# Variants of a minibinder against Thermus hydroxyacylglutathione hydrolase

The target was hydroxyacylglutathione hydrolase from Thermus, possibly a single domain of it. Its site combined leucine-rich helical surfaces with positively charged arginine and lysine side chains.

Target sequence: MPWRPVGHGVEALYLATPLGRRVGYGVYVYRYRWLLVDTGPPKARPFAPEAEGALLTHAHEDHAGGASRLGLPVYGSALTAALVAAPKPLRLYRRLVWGNPRPARVEVAERVGPLHLLPTPGHAPDHVALYDPGAGLLFGGDLFLGVRASLATPGFDLQALLQSLRRVLALKPRAFFCAHAGALQAPLEALQAKLDFLERKREEALRLKARGLTPKEALQRLFGGESPLALLSGGEMSRLAFVEALMMES

Starting binder, 66 residues: MELAEQFKILIKKYPKNFAFLIKAANVTQKNIDEGKTSEDLIKKLRKAAKDYGADQAALDDLEALF

The binder initially approached target Lys43, Leu92, Arg95 and Leu96 with helix 1, while helix 2 reached Leu19, Arg22, Arg91, Leu92 and Leu232. All structures and effects on binding were predicted computationally rather than measured. Each design was compared with its parent, the best sequence up to that point.

## Lys12Met

Lys12Met was expected to hurt binding and was not kept. Lys12, in helix 1, had no stable target contact, and the mutant could not be placed reliably, so contacts offered no explanation.

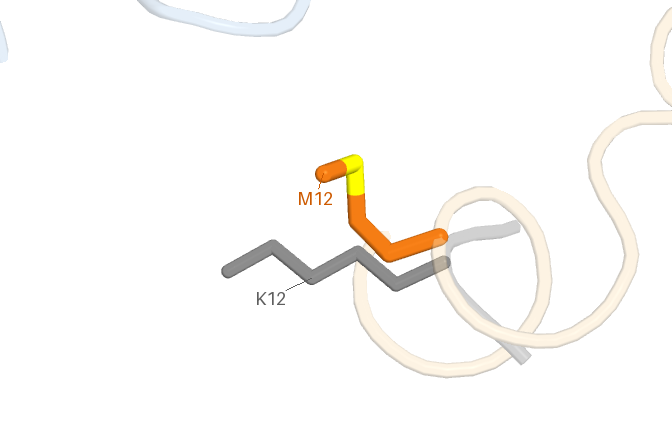
Lys12Met, with the old side chain gray and the new one orange; target residues, blue in other close-ups, were too distant to draw. Dashes in these pictures mark polar contacts in a single prediction; a bond that most other predictions lack is treated as absent in the text.

## Lys8Glu

The charge reversal Lys8Glu was expected to help, and this design became the parent. Lys8, in helix 1, had rested against target Leu96, whereas Glu8 formed a salt bridge with target Lys43, which lost its pairing with binder Glu5. An acid probably suited this positively charged neighborhood better.

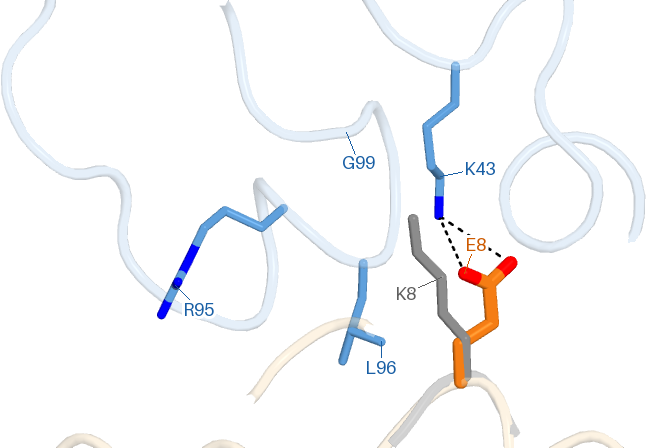
Lys8Glu with target Lys43, Arg95 and Leu96.

## Asn26Val

Asn26Val, in helix 2, was expected to hurt and was set aside. Asparagine had hydrogen-bonded to the backbone of target Leu231 and Leu232 and touched Gly234. Valine offered only nonpolar contact with Leu232, apparently too little compensation in this parent.

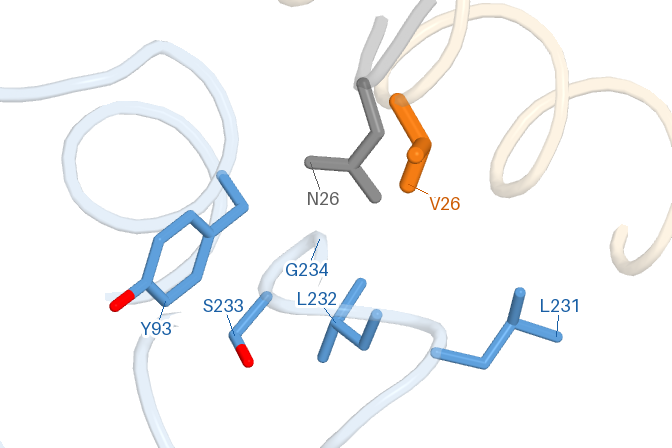
Asn26Val beside target Leu231, Leu232 and Gly234.

## Glu2Asp/Ile11Phe/Phe18Glu/Ala57Asp

Together, Glu2Asp/Ile11Phe/Phe18Glu/Ala57Asp were expected to hurt, leaving the parent unchanged. Asp2 kept the salt bridge to target Arg95, Phe11 lay against target Leu19 and Leu96, and position 57 stayed outside the interface. Glu18 paired with target Arg22 but gave up Phe18's contacts with Leu19 and Val23, and binder Pro15 lost its backbone hydrogen bond to Arg22. These losses may have outweighed the gains, although no mutation was isolated.

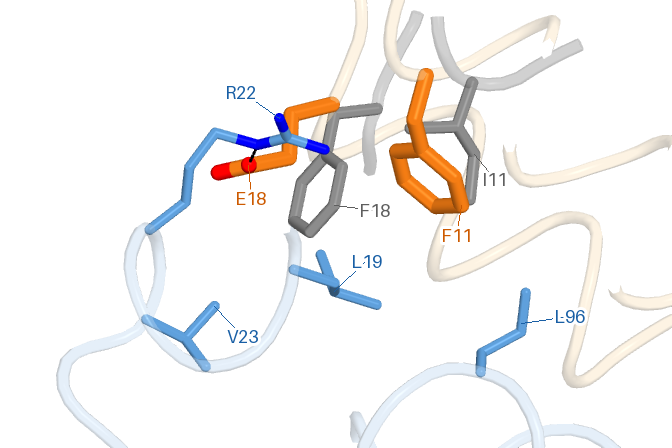
Phe18Glu and Ile11Phe with target Leu19, Arg22, Val23 and Leu96.

## Ala4Ser/Ile11Val/Ala25Glu/Asn26Ile

The combination Ala4Ser/Ile11Val/Ala25Glu/Asn26Ile was expected to hurt greatly and was dropped. In the parent, Ala4 met target Arg95, Ile11 and Ala25 grazed target Leu96, and Asn26 hydrogen-bonded to the target backbone. No reliable arrangement emerged for the mutant. Placing glutamate near leucines was one possible cost, but the effects could not be separated.

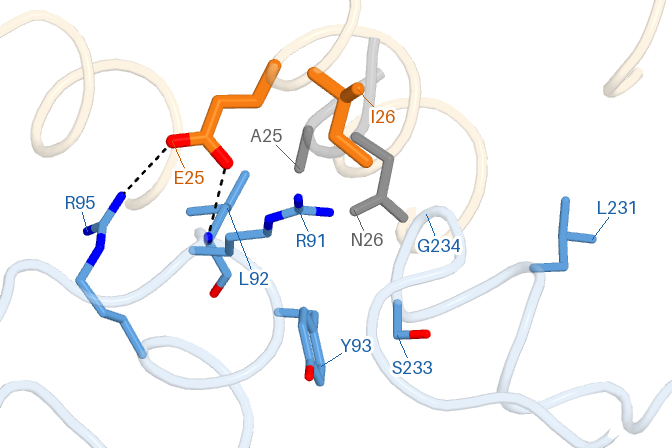
Asn26Ile and Ala25Glu with target Arg91, Leu92, Tyr93 and Leu231.

## Phe18Trp

Enlarging a helix 2 aromatic ring through Phe18Trp was expected to hurt, so phenylalanine stayed. Tryptophan retained contact with target Arg22 and Val23 but lost Leu19. The larger ring probably fitted less well, despite added packing of binder Glu8 against target Lys43 and binder Ile22 against target Leu96.

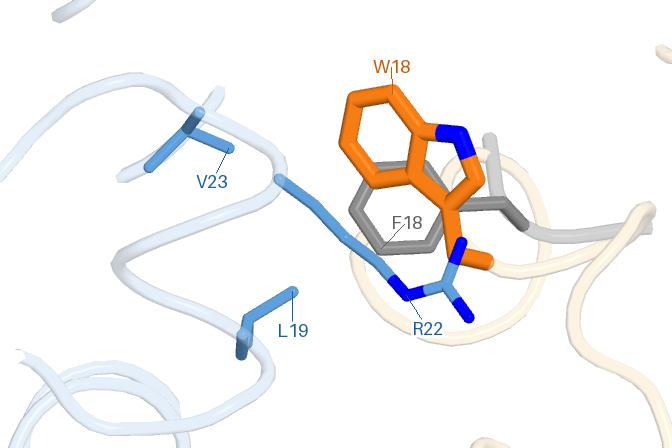
Phe18Trp with target Leu19, Arg22 and Val23.

## Ala4Leu

Ala4Leu was expected to hurt severely and was rejected. Ala4, in helix 1, had sat against target Arg95, and the leucine variant could not be positioned with confidence. The space may have accommodated little more than a methyl group.

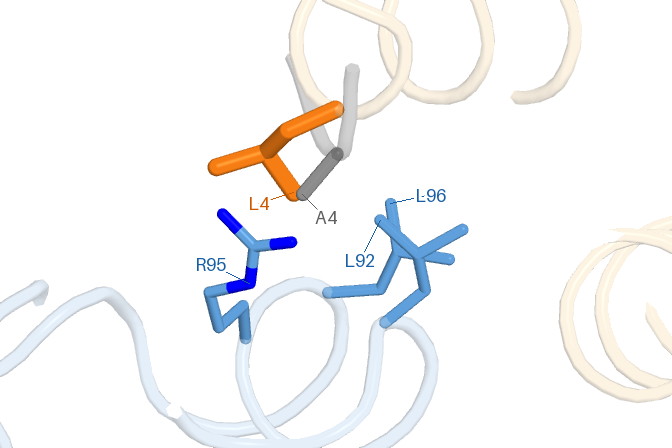
Ala4Leu near target Leu92, Arg95 and Leu96.

## Ala25Val

Ala25Val was expected to help and joined Glu8 in the parent. Alanine, in helix 2, had only brushed target Leu92 and Leu96, whereas valine nestled against Leu92 and Tyr93. Its branched side chain probably filled spare hydrophobic space, outweighing a lost contact between binder Phe7 and target Leu96.

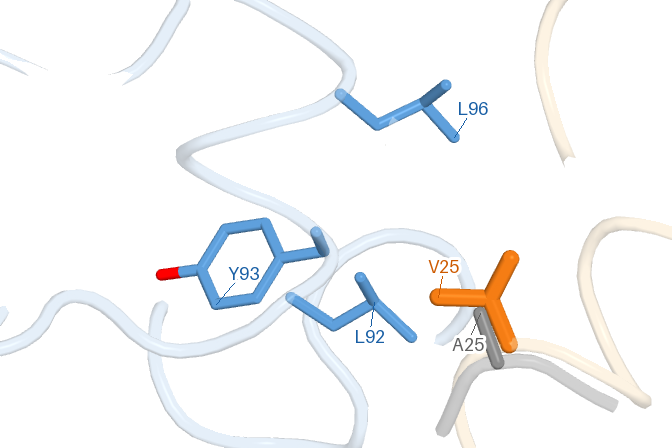
Ala25Val with target Leu92, Tyr93 and Leu96.

## Lys12Met with Glu8 and Val25

In this parent, Lys12Met was expected to leave binding about the same and was not adopted. Methionine leaned on target Pro18, which lysine had scarcely reached, without evident benefit. The earlier penalty for this mutation did not recur.

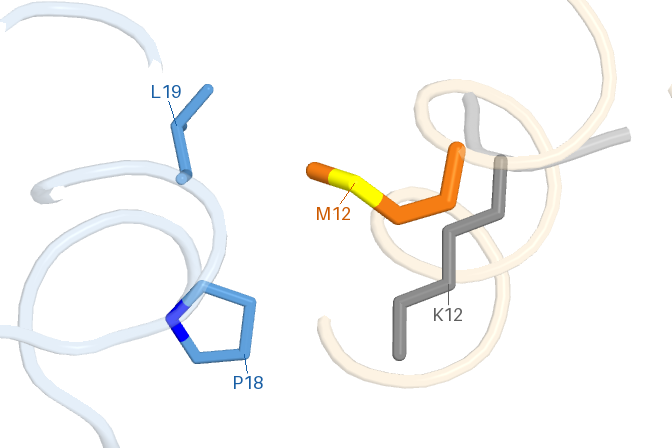
Lys12Met near target Pro18 and Leu19.

## Pro15Gln

Little change was expected from the loop mutation Pro15Gln, and proline was retained. Both residues hydrogen-bonded to target Arg22 through their backbone, which may explain why the side chain mattered little.

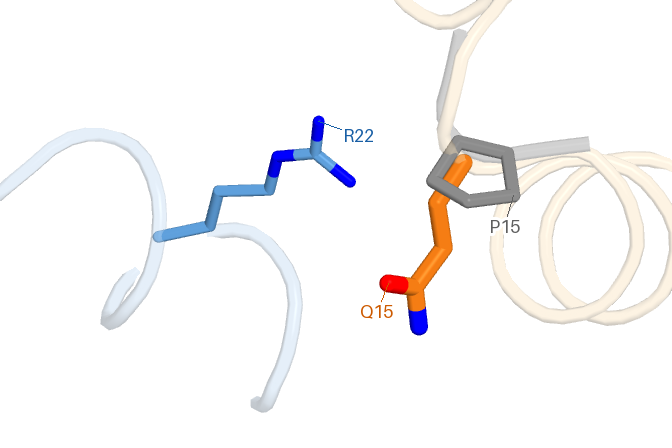
Pro15Gln beside target Arg22.

## Glu2Asp/Glu8Phe/Phe18Glu/Asn26His

Glu2Asp/Glu8Phe/Phe18Glu/Asn26His was expected to hurt substantially and was discarded. Asp2 still paired with target Arg95, and His26 hydrogen-bonded to the target backbone while packing more widely than asparagine, including against Tyr93. However, Phe8 traded the salt bridge to target Lys43 for contact with Pro18 and Leu96. Glu18 replaced packing against target Leu19 and Arg22 with an Arg22 salt bridge, and binder Pro15 lost its hydrogen bond. Positions 8 and 18 were plausible, but unisolated, sources of the decline.

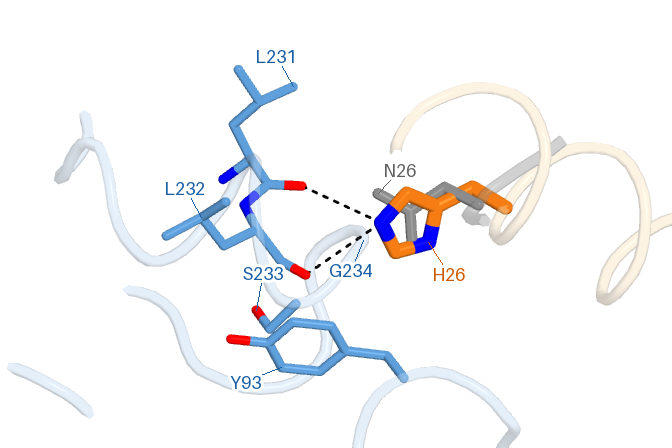
Asn26His with target Tyr93, Leu231, Leu232, Ser233 and Gly234.

## Glu8Met

On its own, Glu8Met was expected to hurt, and glutamate remained. Methionine reached target Leu19 and Leu96, but the Lys43 salt bridge disappeared, as did the bond from binder Pro15 to target Arg22. Charge pairing appeared more valuable here than nonpolar contact.

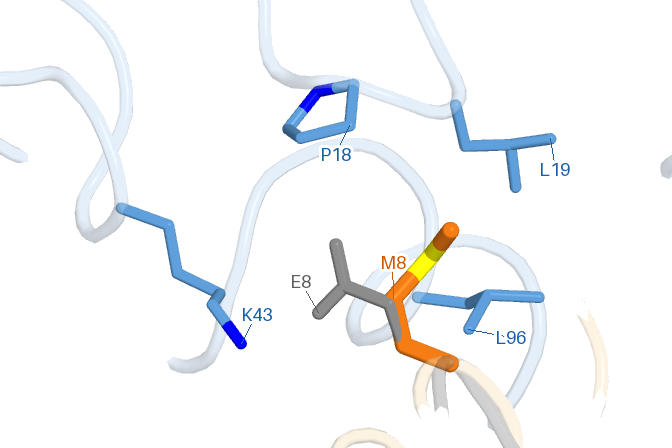
Glu8Met with target Pro18, Leu19, Lys43 and Leu96.

## Phe18Ala

The truncation Phe18Ala was expected to hurt and was not carried forward. Phenylalanine had covered target Leu19 and Arg22, whereas alanine only skimmed Arg22. Like tryptophan and glutamate, it lost Leu19, suggesting that this hydrophobic contact mattered.

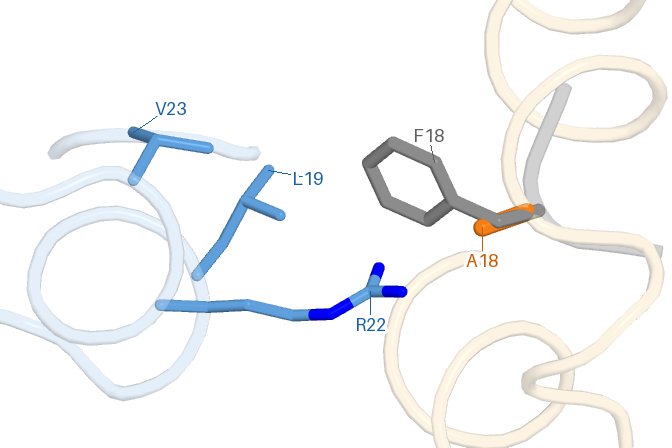
Phe18Ala with target Leu19, Arg22 and Val23.

## Glu2Asp/Leu3Thr/Glu5Asp/Asn26Val

Together, Glu2Asp/Leu3Thr/Glu5Asp/Asn26Val were expected to help, and all entered the parent. Asp2 and Thr3 preserved contacts with target Arg95 and Leu92, respectively. In helix 1, Asp5 formed a salt bridge with target Lys43, where Glu5 had no longer made stable contact. Val26 exchanged backbone hydrogen bonding for packing against target Leu231 and Leu232, while binder Ile22 lost contact with Leu232. Because Asn26Val alone had been unfavorable in an earlier parent, the new salt bridge or the changed background may have compensated, but no single mutation could be credited.

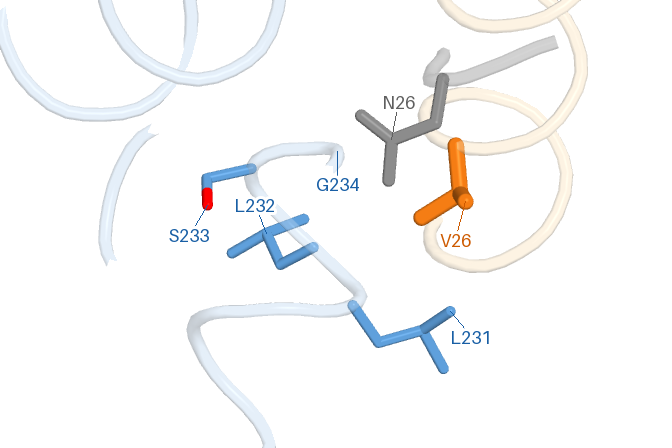
Asn26Val with target Leu231, Leu232, Ser233 and Gly234.

## Ala4Gln

Ala4Gln was expected to hurt greatly, so alanine was kept. Ala4 had fitted against target Arg95 and Leu96, whereas glutamine made no lasting contact. The binder shifted, separating Asp2 from target Arg95 and Ile11 from target Leu96. As with leucine, excess bulk was the likely cause.

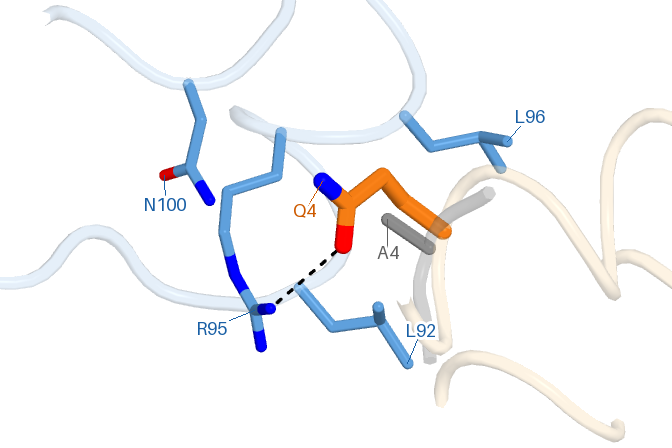
Ala4Gln near target Leu92, Arg95, Leu96 and Asn100.

## Glu2Asp/Leu3Thr/Glu5Asp/Lys8Glu/Ala25Val/Asn26Val

The best design overall carried these six mutations. It ranked far above the start, and its interface was predicted with confidence.

Final binder: MDTADQFEILIKKYPKNFAFLIKAVVVTQKNIDEGKTSEDLIKKLRKAAKDYGADQAALDDLEALF

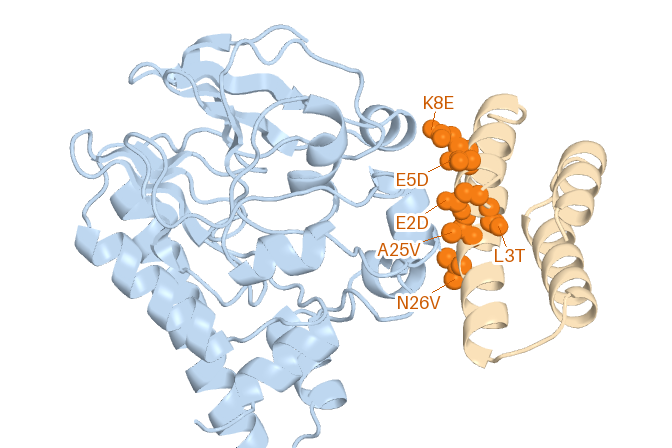
The final complex, with the target pale blue, the binder pale orange and side chains differing from the start as orange spheres.

The predictions favored acidic binder residues facing the target's positive charges: Glu8 and Asp5 at Lys43, Asp2 at Arg95, and Asp33 at Arg91. Of these, only Glu8 was tested alone. They also favored closely sized nonpolar side chains: small Ala4 against target Arg95 and Leu96, aromatic Phe18 against Leu19 and Arg22, and branched Val25 against Leu92 and Tyr93. Binder Phe7, Ile11 and Gln29 added contacts around target Leu92 and Leu96, while valine at binder position 26 was favored only alongside other mutations. The predictions argued against enlarging binder Ala4, replacing Phe18, or trading the charge of Glu8 for hydrophobic contact.